The target was elongation factor P hydroxylase from Gammaproteobacteria.

Target sequence: MSHAYQDLIKIFNDTFFAEYNTKLELGNDEPIYLPADDAVPYHRIVFARGFYASAMHEIAHWCVAGPQRRLLEDFGYWYEPDGRTEQVQAEFEKVEIRPQAYEWILSLSAGFPFTVSCDNLNGDFEPDRLAFMAKVHQEVVRIFEQGIPPRVEQLSQALREFYQVPELQLCQFEVK

Starting minibinder: QLSPEEREYLRGNRFRSFFRRAGHIIEEVRRELERRSGGLDPAELRERVLIEALRRILAAQEADDDDFFQ

Predicted starting complex, target first:
């Protein structure tokens, strides 16, 4: 089955609008999360360029965010012209482990390929990618052992129903 | 398989998504450290700001999963 972002929008909105007052929406070149306001009385996850993987990435970050964070507009970005130092990169990777573990679970729930990303490096990207993927995999193992968080489980079930994907098993998550 | 264009976009988007989500924390930490750390080299200050902001973000992630467990 092909992966049209319009299907993901419908699945997300059907799953979460009633309970979380939140919709997934296509934007232009800039992803952003916009809390409800007087003009638009629901929260919006805006993804860019119609890439299915881009939408899944933003959804995963939303699934990590708790109630207080979901009340805030996410904007602004920081540019580092010479890249991140090794210490900054290490801290950045720790922050990304959980969102990318969620993204992996959700991607497989849709029958969609998943690739980790450790943007910006102080060395070769390829060796760091496999080490990072192993850490994300460890987080997936922990999630399966302790229980999949509610929003991730809800969306996983909805995705699996739509794409006719069986219940996920841990052996499907391979570090490659 | 993801297209080459899609893979390249995701590399950049992951970076921007992080800083987009962290922007107000980064600014808060920056103001705190500028007040306390006058005279630091700007690059050194930026590094300290980012490390502290990332540590706060990680701690918030661990707390957020338990919003109503108490």
């Amino acid at each position: 089955m092909s992966h049209a972002y319009q299907d993901l929008i419908k699945i997300f909105n059907d799953t979460f609008f009633a309970e979380y007052n939140t919709k997934l929406e296509l934007g232009n070149d800039e992803p952003i999360y916009l809390p409800a306001d007087d003009a638009v009385p629901y929260h919006r996850i805006v993804f860019a360029r119609g890439f299915y993987a881009s939408a899944m990435h933003e959804i995963a970050h939303w699934c990590v965010a708790g109630p207080q964070r979901r009340l805030l507009e996410d904007f602004g970005y920081w540019y580092e012209p010479d890249g991140r130092t090794e210490q900054v990169q290490a801290e950045f990777e720790k922050v990304e482990i959980r969102p990318q573990a969620y993204e992996w679970i959700l991607s497989l729930s849709a029958g969609f390929p998943f690739t980790v990303s450790c943007d910006n490096l102080n060395g070769d990207f390829e060796p760091d990618r496999l080490a990072f993927m192993a850490k994300v995999h460890q987080e997936v193992v922990r999630i399966f052992e302790q229980g999949i968080p509610p929003r991730v489980e809800q969306l996983s079930q909805a995705l699996r129903e739509f794409y006719q994907v069986p219940e996920l098993q841990l052996c499907q998550f391979e570090v490659k | 398989q993801l297209s080459p264009e899609e893979r390249e976009y995701l590399r950049g988007n992951r970076f921007r998504s992080f800083f987009r989500r962290a922007g107000h924390i980064i600014e808060e930490v920056r103001r705190e450290l500028e007040r306390r750390s006058g005279g630091l080299d700007p690059a050194e200050l930026r590094e300290r700001v980012l490390i502290e902001a990332l540590r706060r973000i990680l701690a918030a992630q661990e707390a957020d999963d338990d919003d109503f467990f108490q």

Every structure here was computed, and every binding outcome was inferred from those structures rather than measured.

## Candidate 1

Adding Asn13Arg + Phe18Tyr + Asp65His to the binder made no real difference to predicted binding. In the binder's second helix, Asn13 had hydrogen-bonded to target Glu58. The longer arginine instead bonded to the target's Ala53 backbone, His57 and Ser117, and formed a salt bridge with its Glu103. Binder Tyr18 kept contact with target Phe92 but lost Val95, while His65, in the binder's tail, only grazed the target. The starting sequence remained the working design.

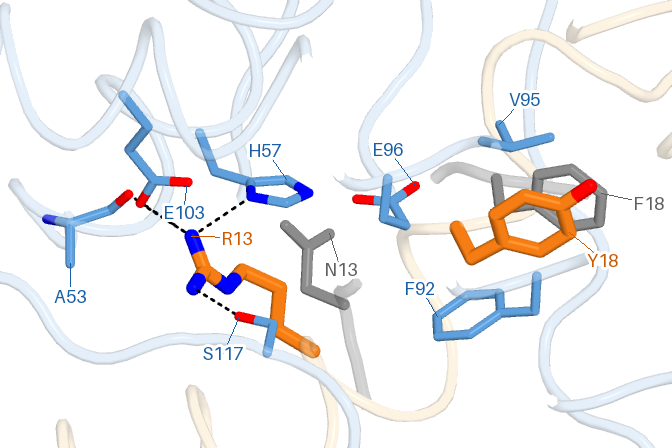
Asn13Arg + Phe18Tyr, with old side chains in gray, new ones in orange, and target residues including His57, Phe92 and Glu103 in blue. In every panel, a dashed line is a polar contact in that particular model; the text counts only contacts that most of the models share.

## Candidate 2

Following Arg21Asn, the target was predicted to be bound about as well as before. The arginine, in the binder's second helix, had hydrogen-bonded to target His61 and rested against target Asp74. The shorter asparagine kept only a bond from its backbone to Asp74. In this pose the His61 contact seemed dispensable, and the working design was unchanged.

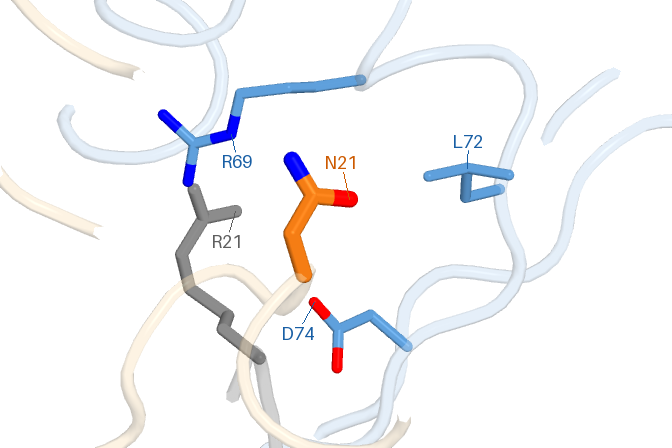
Arg21Asn near target Arg69, Leu72 and Asp74, with the old binder overlaid on the new pose.

## Candidate 3

The predicted outcome of Phe15Arg + Leu58Glu + Asp67Tyr was a loss of binding. The binder shifted, and its position 15 traded packing against target Trp78 and Arg84 for hydrogen bonds to His57 and Ser117. In the binder's third helix, Glu58 lost the leucine's contact with target Val95 and brought a negative charge close to target Glu91. Tyr67, in the tail, left target Pro67 for the area around Gln146.

Lost hydrophobic packing and charge repulsion were both plausible causes, but no single swap could be blamed. All three were dropped.

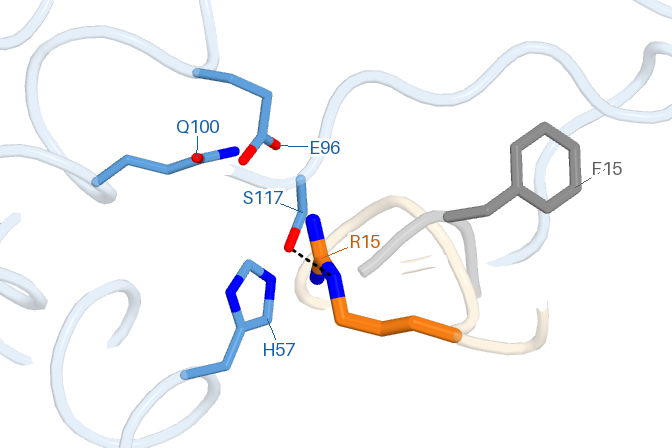
Phe15Arg near target His57, Glu96, Gln100 and Ser117, with the old binder overlaid on the new pose.

## Candidate 4

With Ile57Tyr, the binder was predicted to hold the target far more strongly. This third-helix position lay against target Val95 both before and after, so its own contacts did not explain the gain. The pose moved, however. Binder Arg20 and Arg21 formed salt bridges with target Asp74 and Glu96, respectively, and binder Phe19 reached target Glu80, while a few other contacts lapsed. Perhaps the larger ring favored a seating that suited the second helix better. This became the working design.

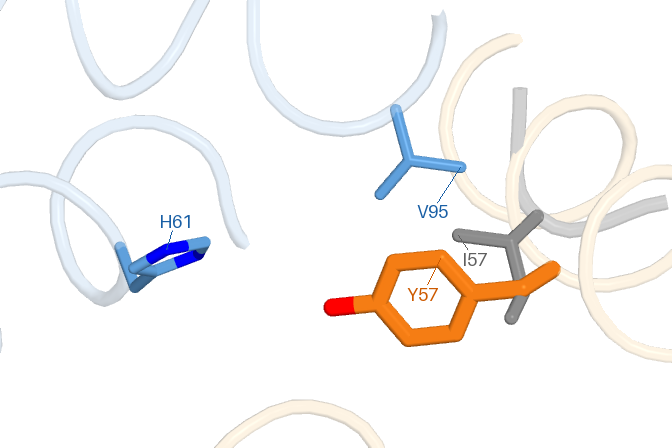
Ile57Tyr beside target His61 and Val95.

## Candidate 5

Incorporating Asn13Glu + Phe19Gln + Phe68Asn boosted predicted affinity. Binder Phe19 had leaned on target Trp78 and Glu80. Glutamine kept both contacts, added Tyr79 and hydrogen-bonded to the Glu80 backbone, as an amide can and a phenyl ring cannot.

Binder Glu13 turned a glancing contact with target His57 into a hydrogen bond, though it sat near the like charge of target Glu58. In the tail, Asn68 lost the phenylalanine's faint touch on target Pro150. The credit could not be divided, and all three swaps entered the working design.

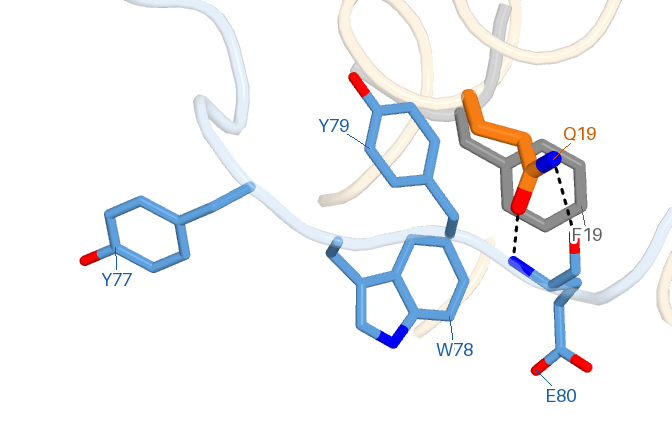
Phe19Gln beside target Tyr77, Trp78, Tyr79 and Glu80.

## Candidate 6

Adding Gly12Gln + Arg30His + Val49Thr left predicted binding about the same. Gln12, in the loop before the binder's second helix, settled against target Leu121, which glycine had only brushed. Binder position 30 exchanged a salt bridge with target Glu80 for a hydrogen bond to Tyr79. That tyrosine also met binder Thr49, where valine had made no lasting contact. Gains and losses may have cancelled, and none of the swaps was kept.

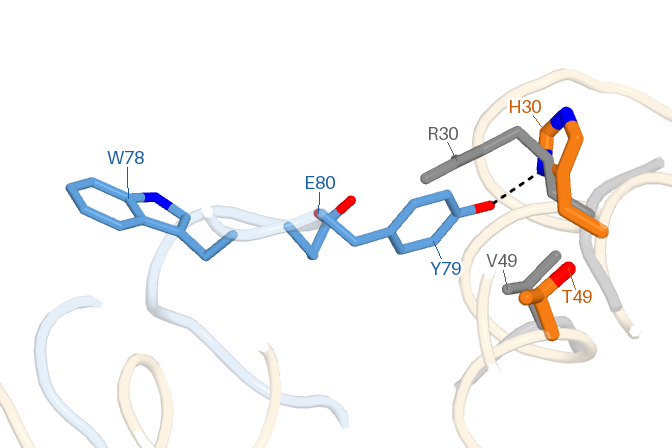
Arg30His + Val49Thr near target Trp78, Tyr79 and Glu80.

## Candidate 7

After Glu27Gln + Arg46Lys + Leu54Gly, the target was expected to be bound about as well as by the working design. Binder Gln27 stayed against target Phe75 and added Trp78. Binder Lys46 lost the arginine's salt bridge to target Glu80 but still bonded to the backbone of that loop.

Glycine at binder position 54 removed most of the third helix's packing at that spot, against target Glu91, Phe92 and Val95. The contacts did not make clear why this was tolerated. The working design stood.

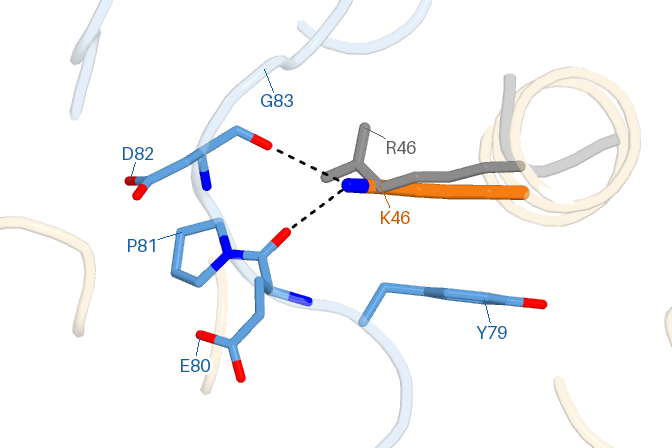
Arg46Lys beside the target loop from Tyr79 to Gly83.

## Candidate 8

The computed result of Arg16Phe + Gln19His + Glu62Ile was weaker binding. Binder position 16 moved from target Tyr79 to Asp82, a charged partner for a nonpolar ring. Binder His19 only skimmed the target, losing the glutamine's packing along Trp78 to Glu80 and its hydrogen bond to the backbone. Binder position 62 had no stable contact either way. A looser grip on this target loop was a likely cause, though no swap was tested alone. The candidate was set aside.

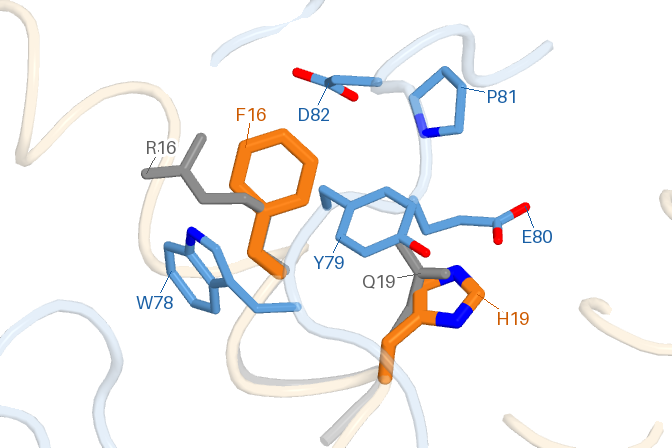
Gln19His + Arg16Phe beside the target loop from Trp78 to Asp82.

## Candidate 9

Edited by Tyr9Phe, the binder was predicted to bind about as strongly. The ring, in its first helix, still lay against target Ala48 and Phe51 and now also met Pro31. The hydroxyl apparently contributed little, and the working design kept its tyrosine.

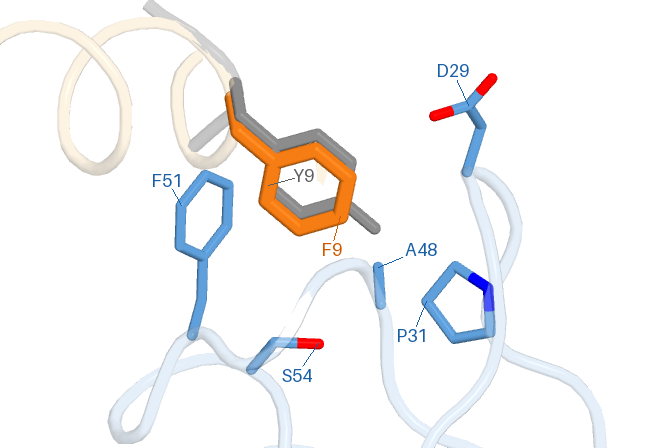
Tyr9Phe near target Pro31, Ala48 and Phe51.

## Candidate 10

Incorporating Arg14Ala did not appreciably alter predicted affinity. This second-helix arginine had hydrogen-bonded to target His57, formed a salt bridge with Glu103, and lain against Phe92, Glu96, Gln100 and Ser117. Alanine hardly reached the site. The cost of stripping water from a charged group may have offset the arginine's bonds, or new contacts, such as binder Ser17 with target Glu58, may have compensated. Arg14 stayed in the working design.

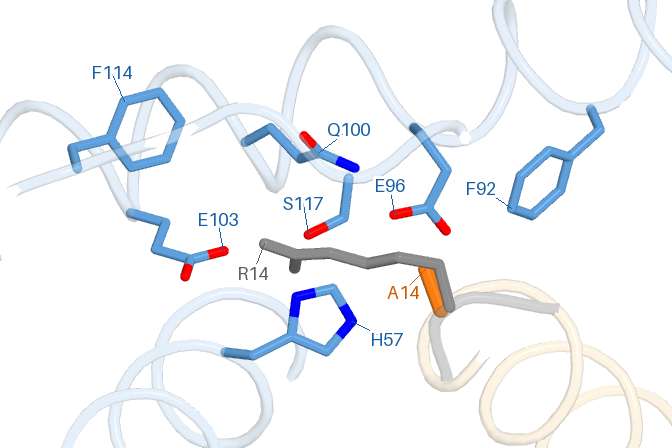
Arg14Ala amid target residues including His57, Phe92, Glu96 and Glu103.

## Candidate 11

Adding Asp65Leu made predicted binding essentially no different. The aspartate, in the binder's tail, had no steady partner, whereas leucine rested on target Arg98. Neighboring binder Asp64 meanwhile lost contacts with target Pro67 and Gln68, so the tail may simply have traded one foothold for another. The swap was not retained.

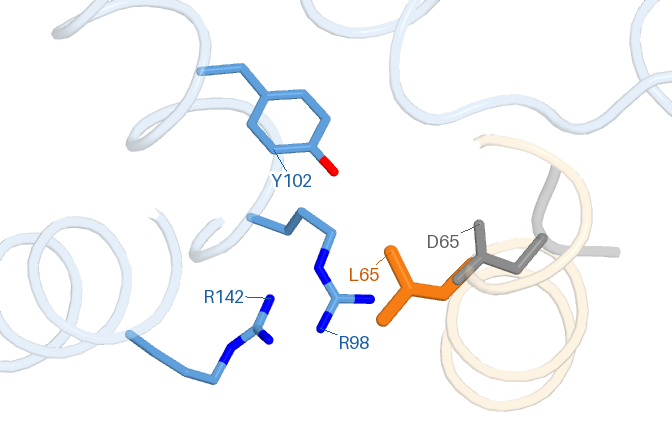
Asp65Leu near target Arg98, Tyr102 and Arg142.

## Candidate 12

Following Phe15Lys + Gln61Arg + Asp66Ala, the target was predicted to be bound far more weakly. The pose shifted. Binder Phe15 had nestled against target Asp82, Arg84 and Phe92, but lysine only grazed Pro81. Binder Ala66 lost the aspartate's salt bridges to target Arg70 and Arg151. Binder Arg61 kept contact with target Val64 and bonded to the Val95 backbone, yet placed a positive charge against target Arg69.

As in candidate 3, a basic residue at binder position 15 accompanied a decline, though again with other swaps present. The working design was unchanged.

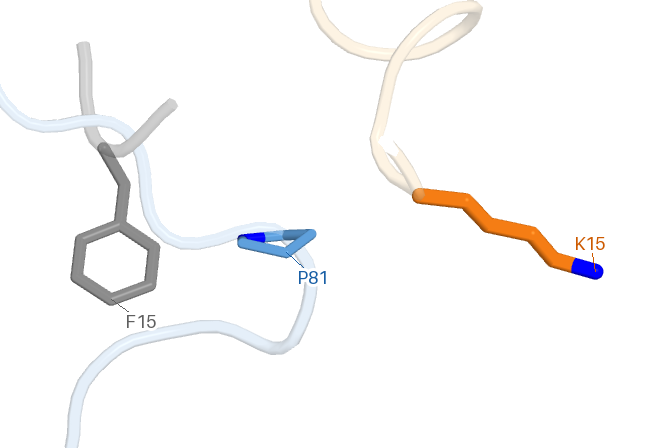
Phe15Lys near target Pro81, with the old binder overlaid on the new pose.

## Candidate 13

The modelled outcome of Glu47Asn was no real change in binding. In the binder's third helix, the shorter side chain lost its hydrogen bond and packing with target Thr85 but still touched Val88. The Thr85 contact therefore seemed to be worth little. The swap was not carried forward.

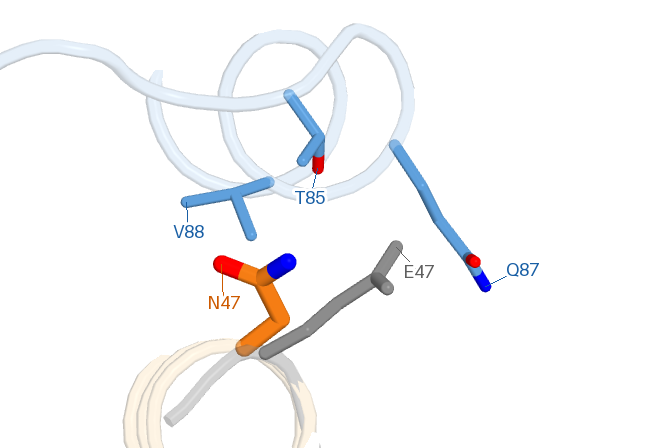
Glu47Asn near target Thr85, Gln87 and Val88.

## Candidate 14

With Arg21Tyr, the binder was predicted to hold the target much less strongly. The arginine had hydrogen-bonded to target His61, formed a salt bridge with Glu96, and bonded through its backbone to Arg69. Tyrosine lost all of these, lying against target Tyr33 with a backbone bond to Asp74.

Asparagine had been tolerated here in candidate 2, before the Glu96 bridge existed. The newer pose may have depended more on arginine, or the bulky ring may have fitted poorly. The working design kept Arg21.

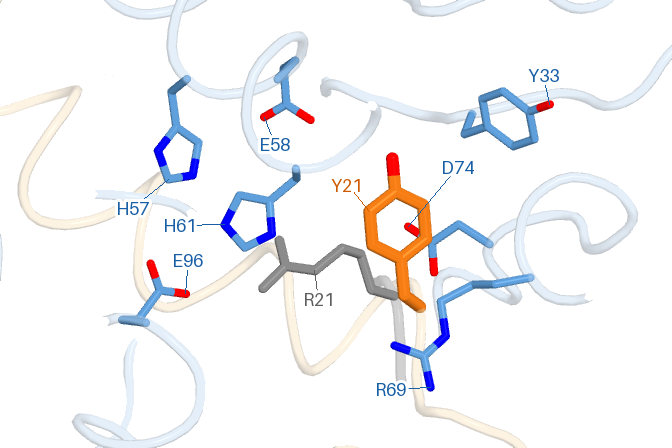
Arg21Tyr amid target residues including Tyr33, His61, Asp74 and Glu96.

## Candidate 15

Incorporating Leu10His left predicted affinity about where it was. The leucine, in the binder's first helix, had only brushed target Ala53, and histidine lay against Ser54 instead. This lightly engaged position seemed to accept either side chain, and the swap was not kept.

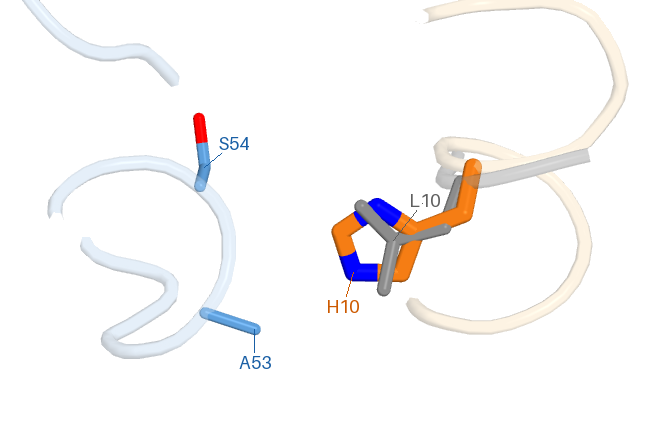
Leu10His near target Ala53 and Ser54.

## What the predictions favored

The best design was candidate 5, carrying Asn13Glu + Phe19Gln + Ile57Tyr + Phe68Asn. It was predicted to bind far better than the start, with a confidently modelled interface.

Final sequence: QLSPEEREYLRGERFRSFQRRAGHIIEEVRRELERRSGGLDPAELRERVLIEALRRYLAAQEADDDDNFQ

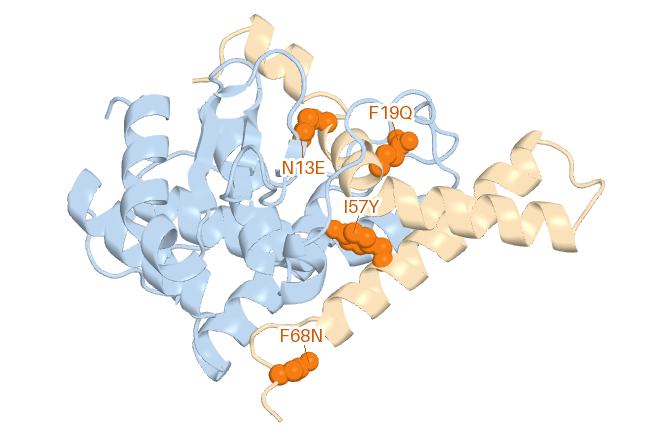
The final complex, with the target in pale blue, the binder in pale orange, and side chains that differ from the start as orange spheres.

The predictions favored a binder that engaged the target through its second and third helices. The clearest single-swap evidence supported tyrosine at binder position 57, beside target Val95, and arginine at 21, reaching target His61 and Glu96. Grouped swaps gave less certain support to glutamine at 19, bonding to the target's Glu80 backbone, phenylalanine at 15, against target Phe92, and aspartate at 66, facing target Arg70 and Arg151.

Binder positions 9, 10, 14, 47 and 65 tolerated the single swaps tried, so even a heavily connected residue like Arg14 was not necessarily essential. The main thing to avoid was tyrosine at binder position 21. More tentatively, the predictions disfavored a positive charge at 15, histidine at 19, and an acid at 58, next to the target's own Glu91.